Researcher: The target is a YCII-related domain-containing protein from Pantoea: MLFAVRFYDRADRADIRKIYMDAHLQWLESVRSGVLIAGSLREHATAHPDGALWIVEAESKEAVETLLKQDPFWQVGLRHNVDIRLWSKAFDSPVTL
The starting design is an antibody Fv: VH: EVQLVQSGAEVKKPGESLKISCKGSGYTFSKYILGWVRQMPGKGLEWMGDIDPEISVTYYSEKFKVQVTISADKSISTAYLQWSSLKASDTAMYYCARTRGADSKDYGYWGQGTLVTVSS VL: DIVMTQTPLSLSVTPGQPASISCRSSQSLLGSDGSSRLHWYLQKPGQSPQLLIYEASNRFEGVPDRFSGSGSGTDFTLKISRVEAEDVGVYYCMQTITLQQTFGQGTKVEIK

Computed backbone of the complex, before any changes:
């Protein structure tokens, strides 16, 4: 199953995002088999990120929850909230970004 | 001037509890991560864990995560390191340290240390 | 856990001569911004540690320019161009690239 995972970060915490970015990226690399797409979100081109969007392949929502709690950004409290929804491709062709 | 002032030396027996403190001044306490570092007699430095005082989120060294509790009270600009049951092997110097900047993890400012002696 | 290995563990230096300390990590400390998350501390006898060099090569405020850091990735060096009596103590490297931070075992510097 594919899940869309939408994170909402704590406001005004660019400091902890900067501090823990490298730990986050190392962890993300280690889970790329399950976290198929990962990226930050921001309101406009010059804004600081205020969240993230992942596409995750997992057996259940509970498996997604277990996985995301391993993220350094979760462990240090950057993520304020998360929304997890089942996601389906509109087309059968591979997605390339 | 940034200052970290730690509580005084402690002499304890095995099995006793202990809470030592680190009071920050000269800066906005809740804006900076504060860490704890152990130094056993004649040994090197060991990172124990840290705390973000704004949101009370802690992260522990795997070695120490079941042995100690790190906490903070930002209303009085004070962080704590706490044991529920001391062992002789807890005999050491304990330092608190503040990050150099709000967006860094290296320690720019250090307390004077608290010597904890645990013996029967 | 990232292992930090310092060499030598002990160094005896004639005053006014240079000193060099090596720190090697078991994994890359290179951050996404191109700087390395490697820091150097000095603990003088009877004192708290003090920051010397942050992010491999930047001197902290008040640190004399005889101290310099270099290296990237896994291999780092702290140099003292002319060792003075006040430079005696134990030098530690520390990594902050992961949540589990680790120190090297220390290098004791003495005057002979």
């Amino acid at each position: 199953m594919l899940f869309a995972v939408r994170f909402y970060d704590r406001a005004d915490r660019a400091d902890i995002r900067k501090i823990y970015m490298d730990a986050h990226l190392q962890w993300l690399e280690s889970v790329r088999s399950g976290v198929l797409i990962a990226g930050s979100l921001r309101e406009h081109a010059t804004a600081h990120p205020d969240g993230a969007l992942w596409i995750v392949e997992a057996e259940s929502k509970e498996a997604v929850e277990t996985l995301l709690k391993q993220d350094p950004f979760w462990q240090v409290g950057l993520r304020h909230n998360v929304d997890i929804r089942l996601w389906s491709k509109a087309f059968d062709s591979p997605v390339t970004l | 001037e940034v200052q970290l002032v730690q509580s005084g030396a402690e002499v304890k027996k095995p099995g006793e509890s202990l809470k030592i403190s680190c009071k920050g001044s000269g800066y906005t306490f809740s804006k900076y991560i504060l860490g704890w570092v152990r130094q056993m007699p004649g040994k090197g430095l060991e990172w124990m864990g840290d705390i973000d005082p704004e949101i009370s989120v802690t992260y522990y060294s795997e070695k120490f995560k079941v042995q100690v509790t790190i906490s903070a009270d930002k209303s009085i600009s004070t962080a704590y390191l706490q044991w529920s049951s001391l062992k002789a092997s807890d005999t050491a110097m304990y330092y608190c340290a503040r990050t150099r900047g709000a967006d860094s993890k290296d320690y720019g400012y250090w307390g004077q240390g608290t010597l904890v002696t645990v013996s029967s | 856990d990232i292992v930090m290995t310092q060499t030598p563990l002990s160094l005896s230096v004639t005053p006014g001569q240079p000193a060099s300390i090596s720190c090697r990590s078991s994994q890359s400390l290179l951050g996404s911004d191109g700087s390395s998350r490697l820091h150097w501390y000095l603990q003088k006898p009877g004192q708290s540690p003090q920051l010397l060099i942050y992010e491999a090569s930047n001197r902290f405020e008040g640190v004399p320019d005889r101290f310099s850091g270099s290296g990237s990735g896994t291999d780092f060096t702290l140099k003292i161009s002319r060792v003075e009596a006040e430079d005696v103590g134990v030098y530690y490297c520390m990594q902050t690239i992961t949540l589990q931070q680790t120190f090297g075992q220390g290098t004791k510097v003495e005057i002979k």
How does it sit?

Modeller: These structures and outcomes are computed, so experiments might show something different. Numbering runs sequentially along each chain. Heavy Ile33, heavy Lys105 and light Leu99 gather around target Tyr20, while heavy Ile55, Val57 and Tyr59 cover target Gln75 to Gly77. Salt bridges join heavy Asp52 to target Arg13, heavy Asp103 to target Lys18, and light Arg37 to target Asp22.

Researcher: With valine in place of heavy Ile33, does the binder become less sticky?

Modeller: Yes, it is predicted to be less sticky. Isoleucine rests against target Tyr20, whereas valine, one carbon smaller, only grazes target Ile19 and Tyr20, probably lacking the reach. The starting design remains the parent, the best so far.

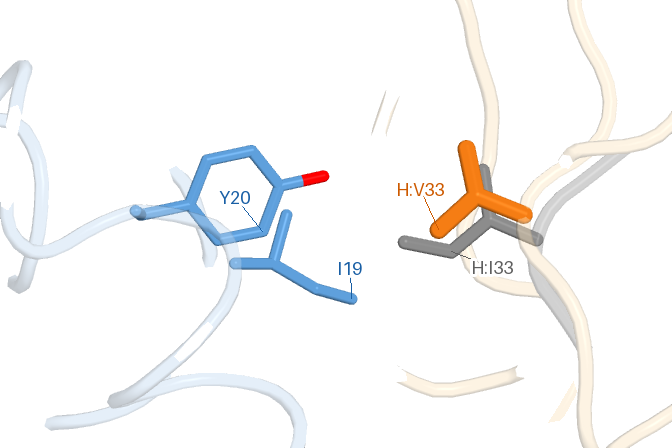
Valine in place of heavy Ile33 near target Ile19 and Tyr20, with the old side chain gray, the new orange and target residues blue. Only one of the repeated predictions is pictured each time, with dashes for its possible hydrogen bonds; a bond that most other predictions lack is treated as absent in the text.

Researcher: How does serine in place of light Thr98 rank against the parent?

Modeller: About level in predicted binding, so the parent stays. Threonine only brushes target Ala23 and Gln26, and losing that touch apparently costs little.

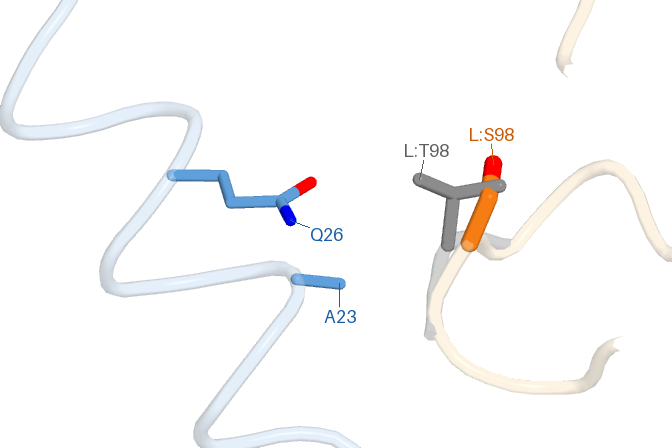
Serine in place of light Thr98, near target Ala23 and Gln26.

Researcher: Is asparagine in place of light Ser28 likely to make the binder stickier?

Modeller: No, predicted binding is essentially unchanged, and the replacement is dropped. Serine's faint contact with target Gln26 disappears and seems dispensable.

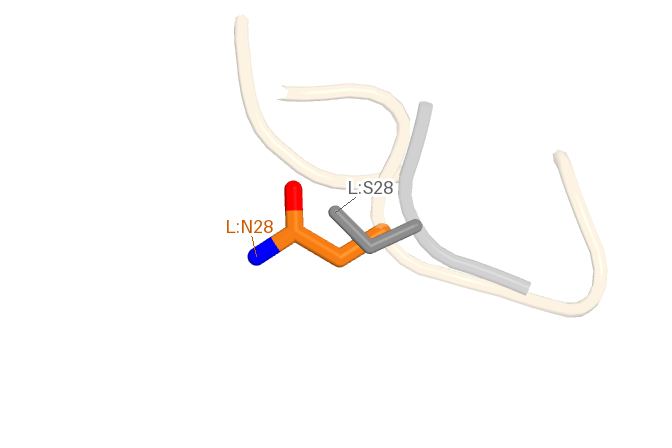
Asparagine in place of light Ser28.

Researcher: Do arginine in place of heavy Ala102 and valine in place of light Leu99 together improve or spoil binding?

Modeller: They seem to do neither in the prediction, so the parent stands. Arginine forms a salt bridge with target Asp15, which alanine hardly reaches. Valine gives up leucine's packing against target Tyr20, Pro72, Gln75 and Val76. Gain and loss may cancel.

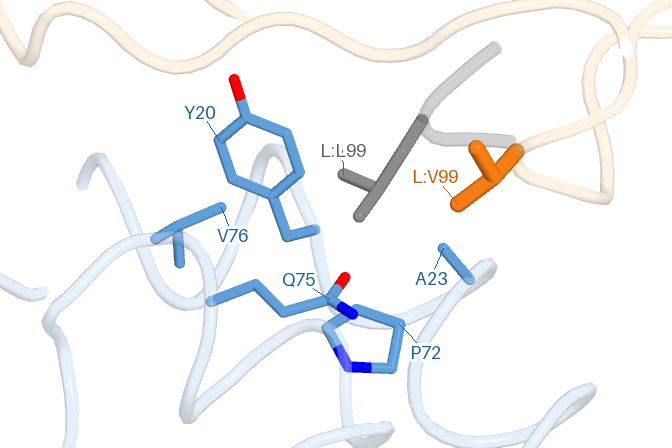
Valine in place of light Leu99, near target Tyr20, Ala23, Pro72, Gln75 and Val76.

Researcher: Consider histidine in place of light Gly31. Does it raise, lower or preserve binding?

Modeller: It lowers predicted binding sharply and is discarded. Glycine just touches target Asp22, and there may be no room for a ring. This design cannot be placed reliably on the target, so that explanation is tentative.

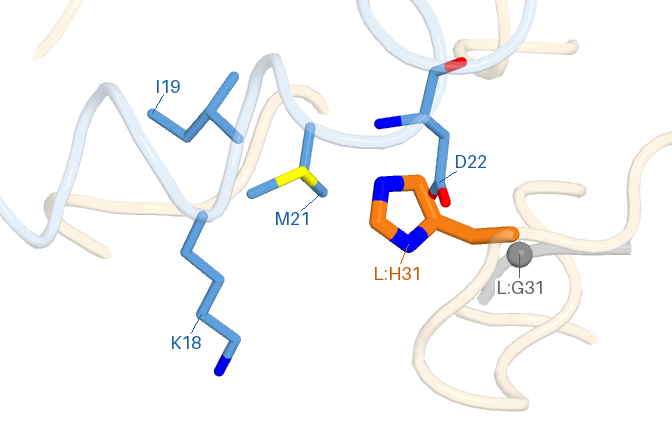
Histidine in place of light Gly31, laid onto the parent's pose near target Lys18, Ile19, Met21 and Asp22.

Researcher: Would valine in place of light Leu99, alone, mature affinity?

Modeller: No, it erodes predicted affinity, so leucine stays. The shorter side chain withdraws from the largely hydrophobic patch around target Tyr20 and Pro72, merely skimming target Ala23. This suggests that heavy Arg102 compensates in the earlier pair.

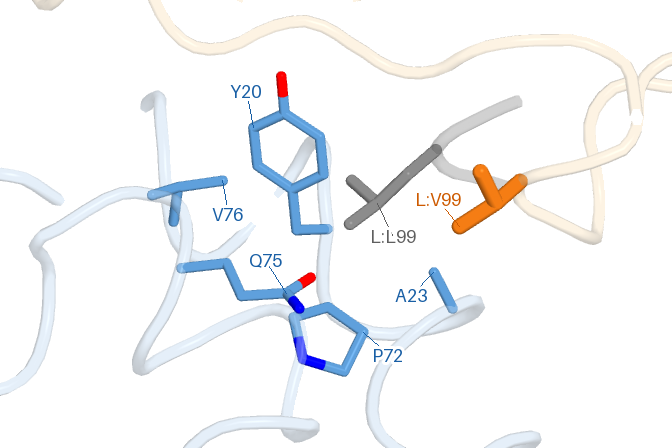
Valine in place of light Leu99, near target Tyr20, Ala23, Pro72, Gln75 and Val76.

Researcher: With tyrosine in place of light Ser32, does the binder become less sticky?

Modeller: No, it is predicted to become stickier, and this design is the new parent. Serine's side-chain hydrogen bond to target Asp22 goes, but the backbone one survives, and the ring settles against target Met21. Covering that nonpolar side chain probably outweighs the lost bond.

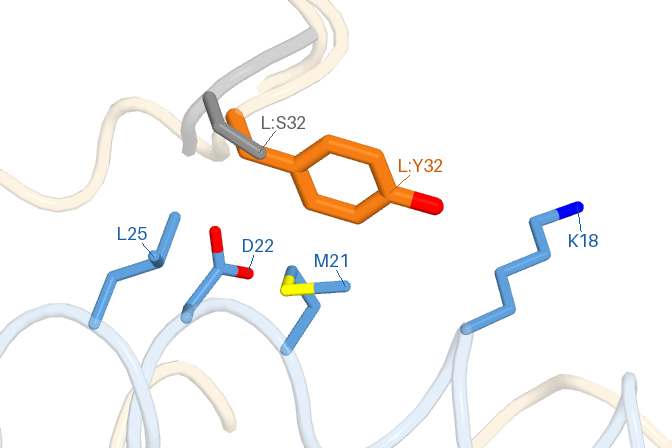
Tyrosine in place of light Ser32, near target Lys18, Met21, Asp22 and Leu25.

Researcher: Where does a design with tyrosine in place of heavy Val57 and tryptophan in place of light Ile97 rank?

Modeller: Below the parent in predicted binding, so neither is kept. Tyrosine adds target Tyr20 and Gln75 to valine's contact with target Val76, while tryptophan leaves target Asp22 for Gln26. Heavy Ile33 and Ile55 lose their usual contacts, suggesting that bulk shifts the fit, though neither replacement can be singled out.

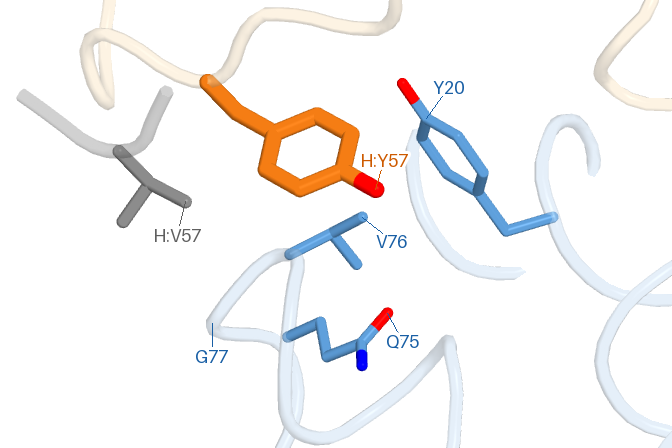
Tyrosine in place of heavy Val57, near target Tyr20, Gln75, Val76 and Gly77.

Researcher: Are tyrosine in place of heavy Asp52 and histidine in place of heavy Ala102 likely to make it stickier?

Modeller: No, modelled binding is about the same, and the parent stays. Tyrosine trades the salt bridge with target Arg13 for packing against target Ile16, Ile19 and Tyr20, perhaps an even exchange. Histidine, like alanine, scarcely meets the target.

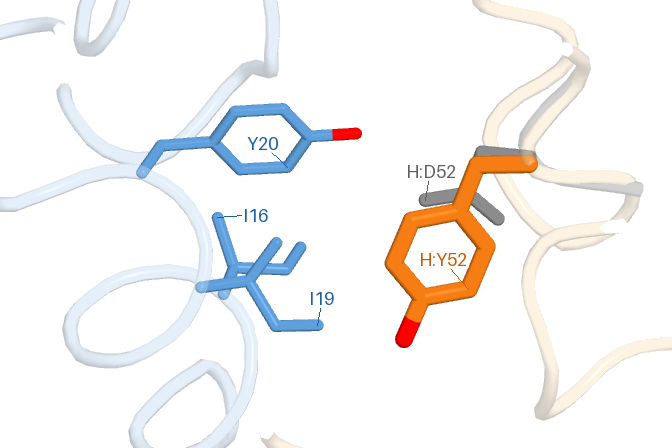
Tyrosine in place of heavy Asp52 near target Ile16, Ile19 and Tyr20, with the parent laid onto the new pose.

Researcher: Does threonine in place of light Ser35 tend to improve or spoil binding?

Modeller: Neither, by prediction, so serine remains. Neither residue holds a lasting contact with the target. Heavy Lys105 loses a hydrogen bond to target Tyr20, at no evident cost.

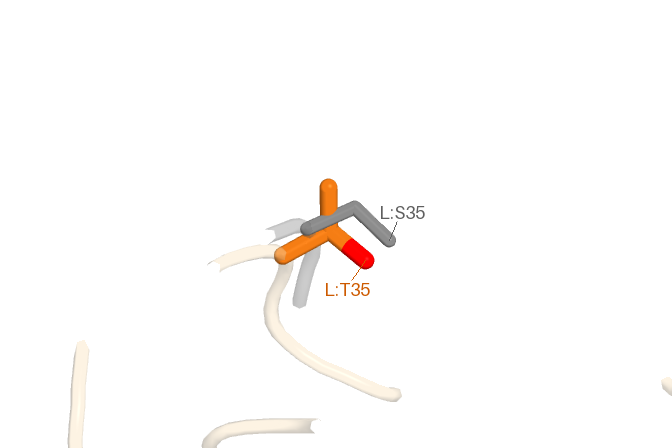
Threonine in place of light Ser35.

Researcher: Consider arginine in place of light Gln101. Is binding raised, lowered or preserved?

Modeller: Predicted binding is greatly lowered, and glutamine stays. Neither residue steadily touches the target, so direct contacts don't explain it. The effect may be indirect: heavy Lys105 swaps its hydrogen bond with target Tyr20 for a salt bridge to target Asp22, and heavy Ile33 loses its packing there too.

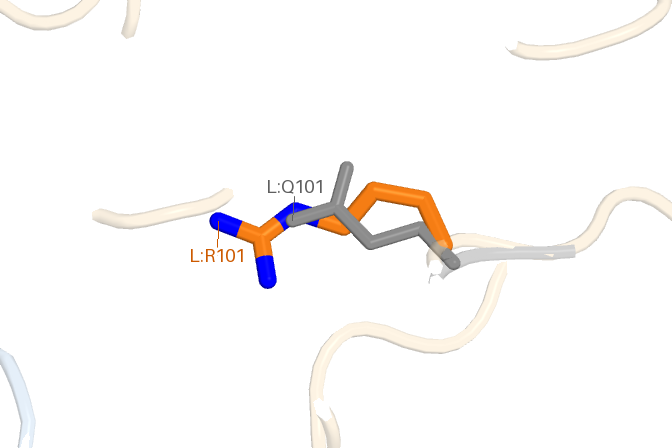
Arginine in place of light Gln101, with the parent laid onto the new pose.

Researcher: Would leucines in place of light Ile97 and light Thr98 count as affinity-maturing?

Modeller: Yes, they mature predicted affinity, and both join light Tyr32 in the parent. Light Leu97 still lies against target Asp22, while light Leu98 turns threonine's glancing touch into packing with target Ala23 and Gln26. Light Gln27 also gains a hydrogen bond to target Gln26, and light Leu99 regains target Val76. Fuller coverage of the helix probably helps, but the credit belongs to the pair.

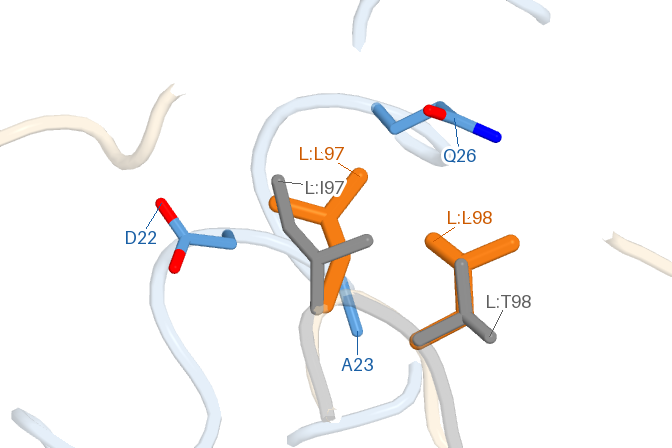
Leucines in place of light Ile97 and Thr98, near target Asp22, Ala23 and Gln26.

Researcher: With proline in place of heavy Ala102 and arginine in place of heavy Lys105, is the binder less sticky?

Modeller: Yes, far less sticky in the prediction, so both are dropped. Arginine keeps target Ile19 but loses lysine's packing and hydrogen bond with target Tyr20. Proline only grazes target Ile19 and may constrain the loop. Either could be responsible.

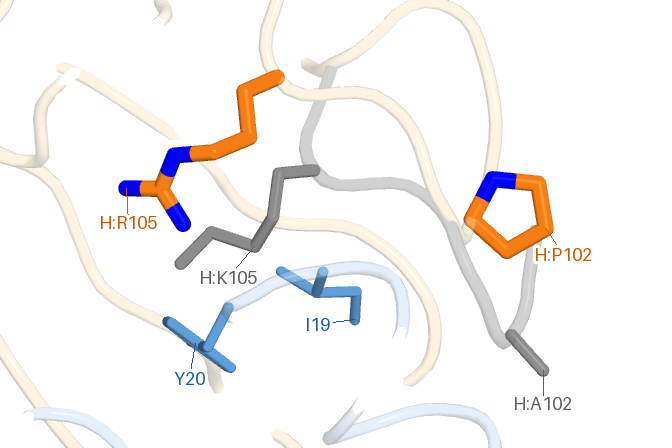
Arginine in place of heavy Lys105 and proline in place of heavy Ala102, near target Ile19 and Tyr20.

Researcher: How does asparagine in place of heavy Asp103, with tryptophan in place of light Leu99, rank?

Modeller: Far below the parent in computed binding, and neither is retained. Neutral asparagine loses the salt bridge to target Lys18. Tryptophan keeps most of leucine's partners, but heavy Asp52 loses its bridge to target Arg13. Lost charge, added bulk or both may matter.

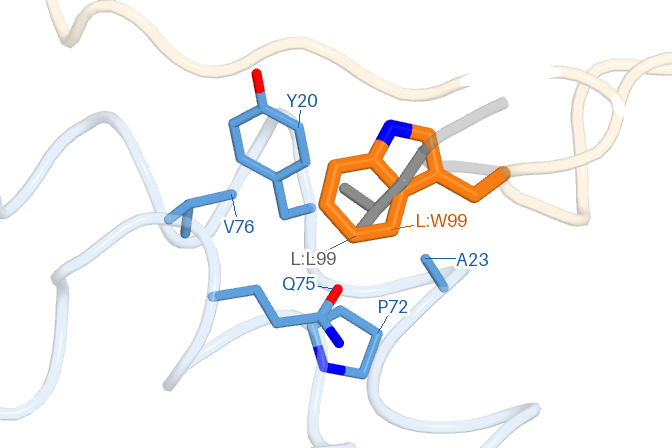
Tryptophan in place of light Leu99, near target Tyr20, Ala23, Pro72, Gln75 and Val76.

Researcher: Do valine in place of heavy Asp52 and glutamine in place of heavy Asp103 tend to improve or spoil binding?

Modeller: They are predicted to spoil it badly, so the parent stands. Valine meets target Ile16 and glutamine makes only faint contacts. The salt bridges to target Arg13 and Lys18 both vanish, a plausible cause, though their shares cannot be separated.

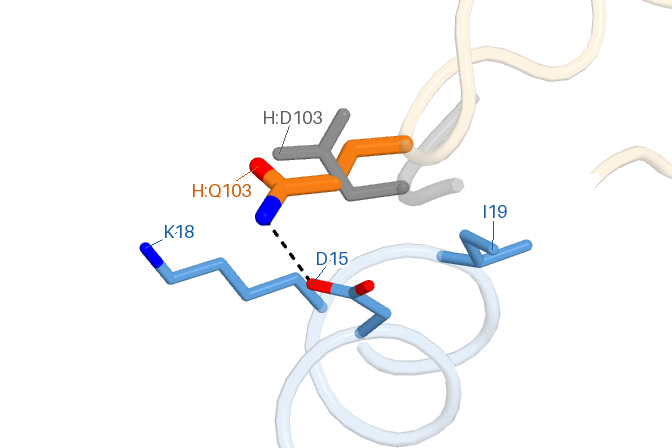
Glutamine in place of heavy Asp103, near target Asp15, Lys18 and Ile19.

Researcher: Which design is best overall?

Modeller: The one carrying light Tyr32, Leu97 and Leu98, with a confidently modelled interface and far better predicted binding than the start: VH: EVQLVQSGAEVKKPGESLKISCKGSGYTFSKYILGWVRQMPGKGLEWMGDIDPEISVTYYSEKFKVQVTISADKSISTAYLQWSSLKASDTAMYYCARTRGADSKDYGYWGQGTLVTVSS VL: DIVMTQTPLSLSVTPGQPASISCRSSQSLLGYDGSSRLHWYLQKPGQSPQLLIYEASNRFEGVPDRFSGSGSGTDFTLKISRVEAEDVGVYYCMQTLLLQQTFGQGTKVEIK

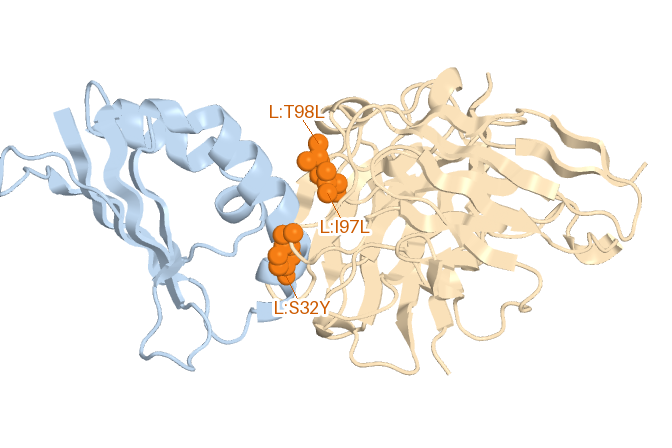
The final complex, with the target pale blue, the binder pale orange and side chains that differ from the start as orange spheres.

Researcher: What does this target want from a binder?

Modeller: The predictions favor nonpolar coverage of its helix: an aromatic ring at light 32 against target Met21, and leucines at light 97 and 98 along target Asp22, Ala23 and Gln26. Around target Tyr20 they favor keeping heavy Ile33, heavy Lys105 and light Leu99, with heavy Ile55, Val57 and Tyr59 alongside.

The best design also pairs charges through heavy Asp52, heavy Asp103 and light Arg37, although aromatic packing may substitute at heavy 52, and the evidence on both aspartates comes from paired replacements.

The predictions argue against shortening heavy Ile33 or light Leu99 to valine, and against histidine at light 31 or arginine at light 101. They also disfavor bulky combinations that gain new contacts while displacing established ones.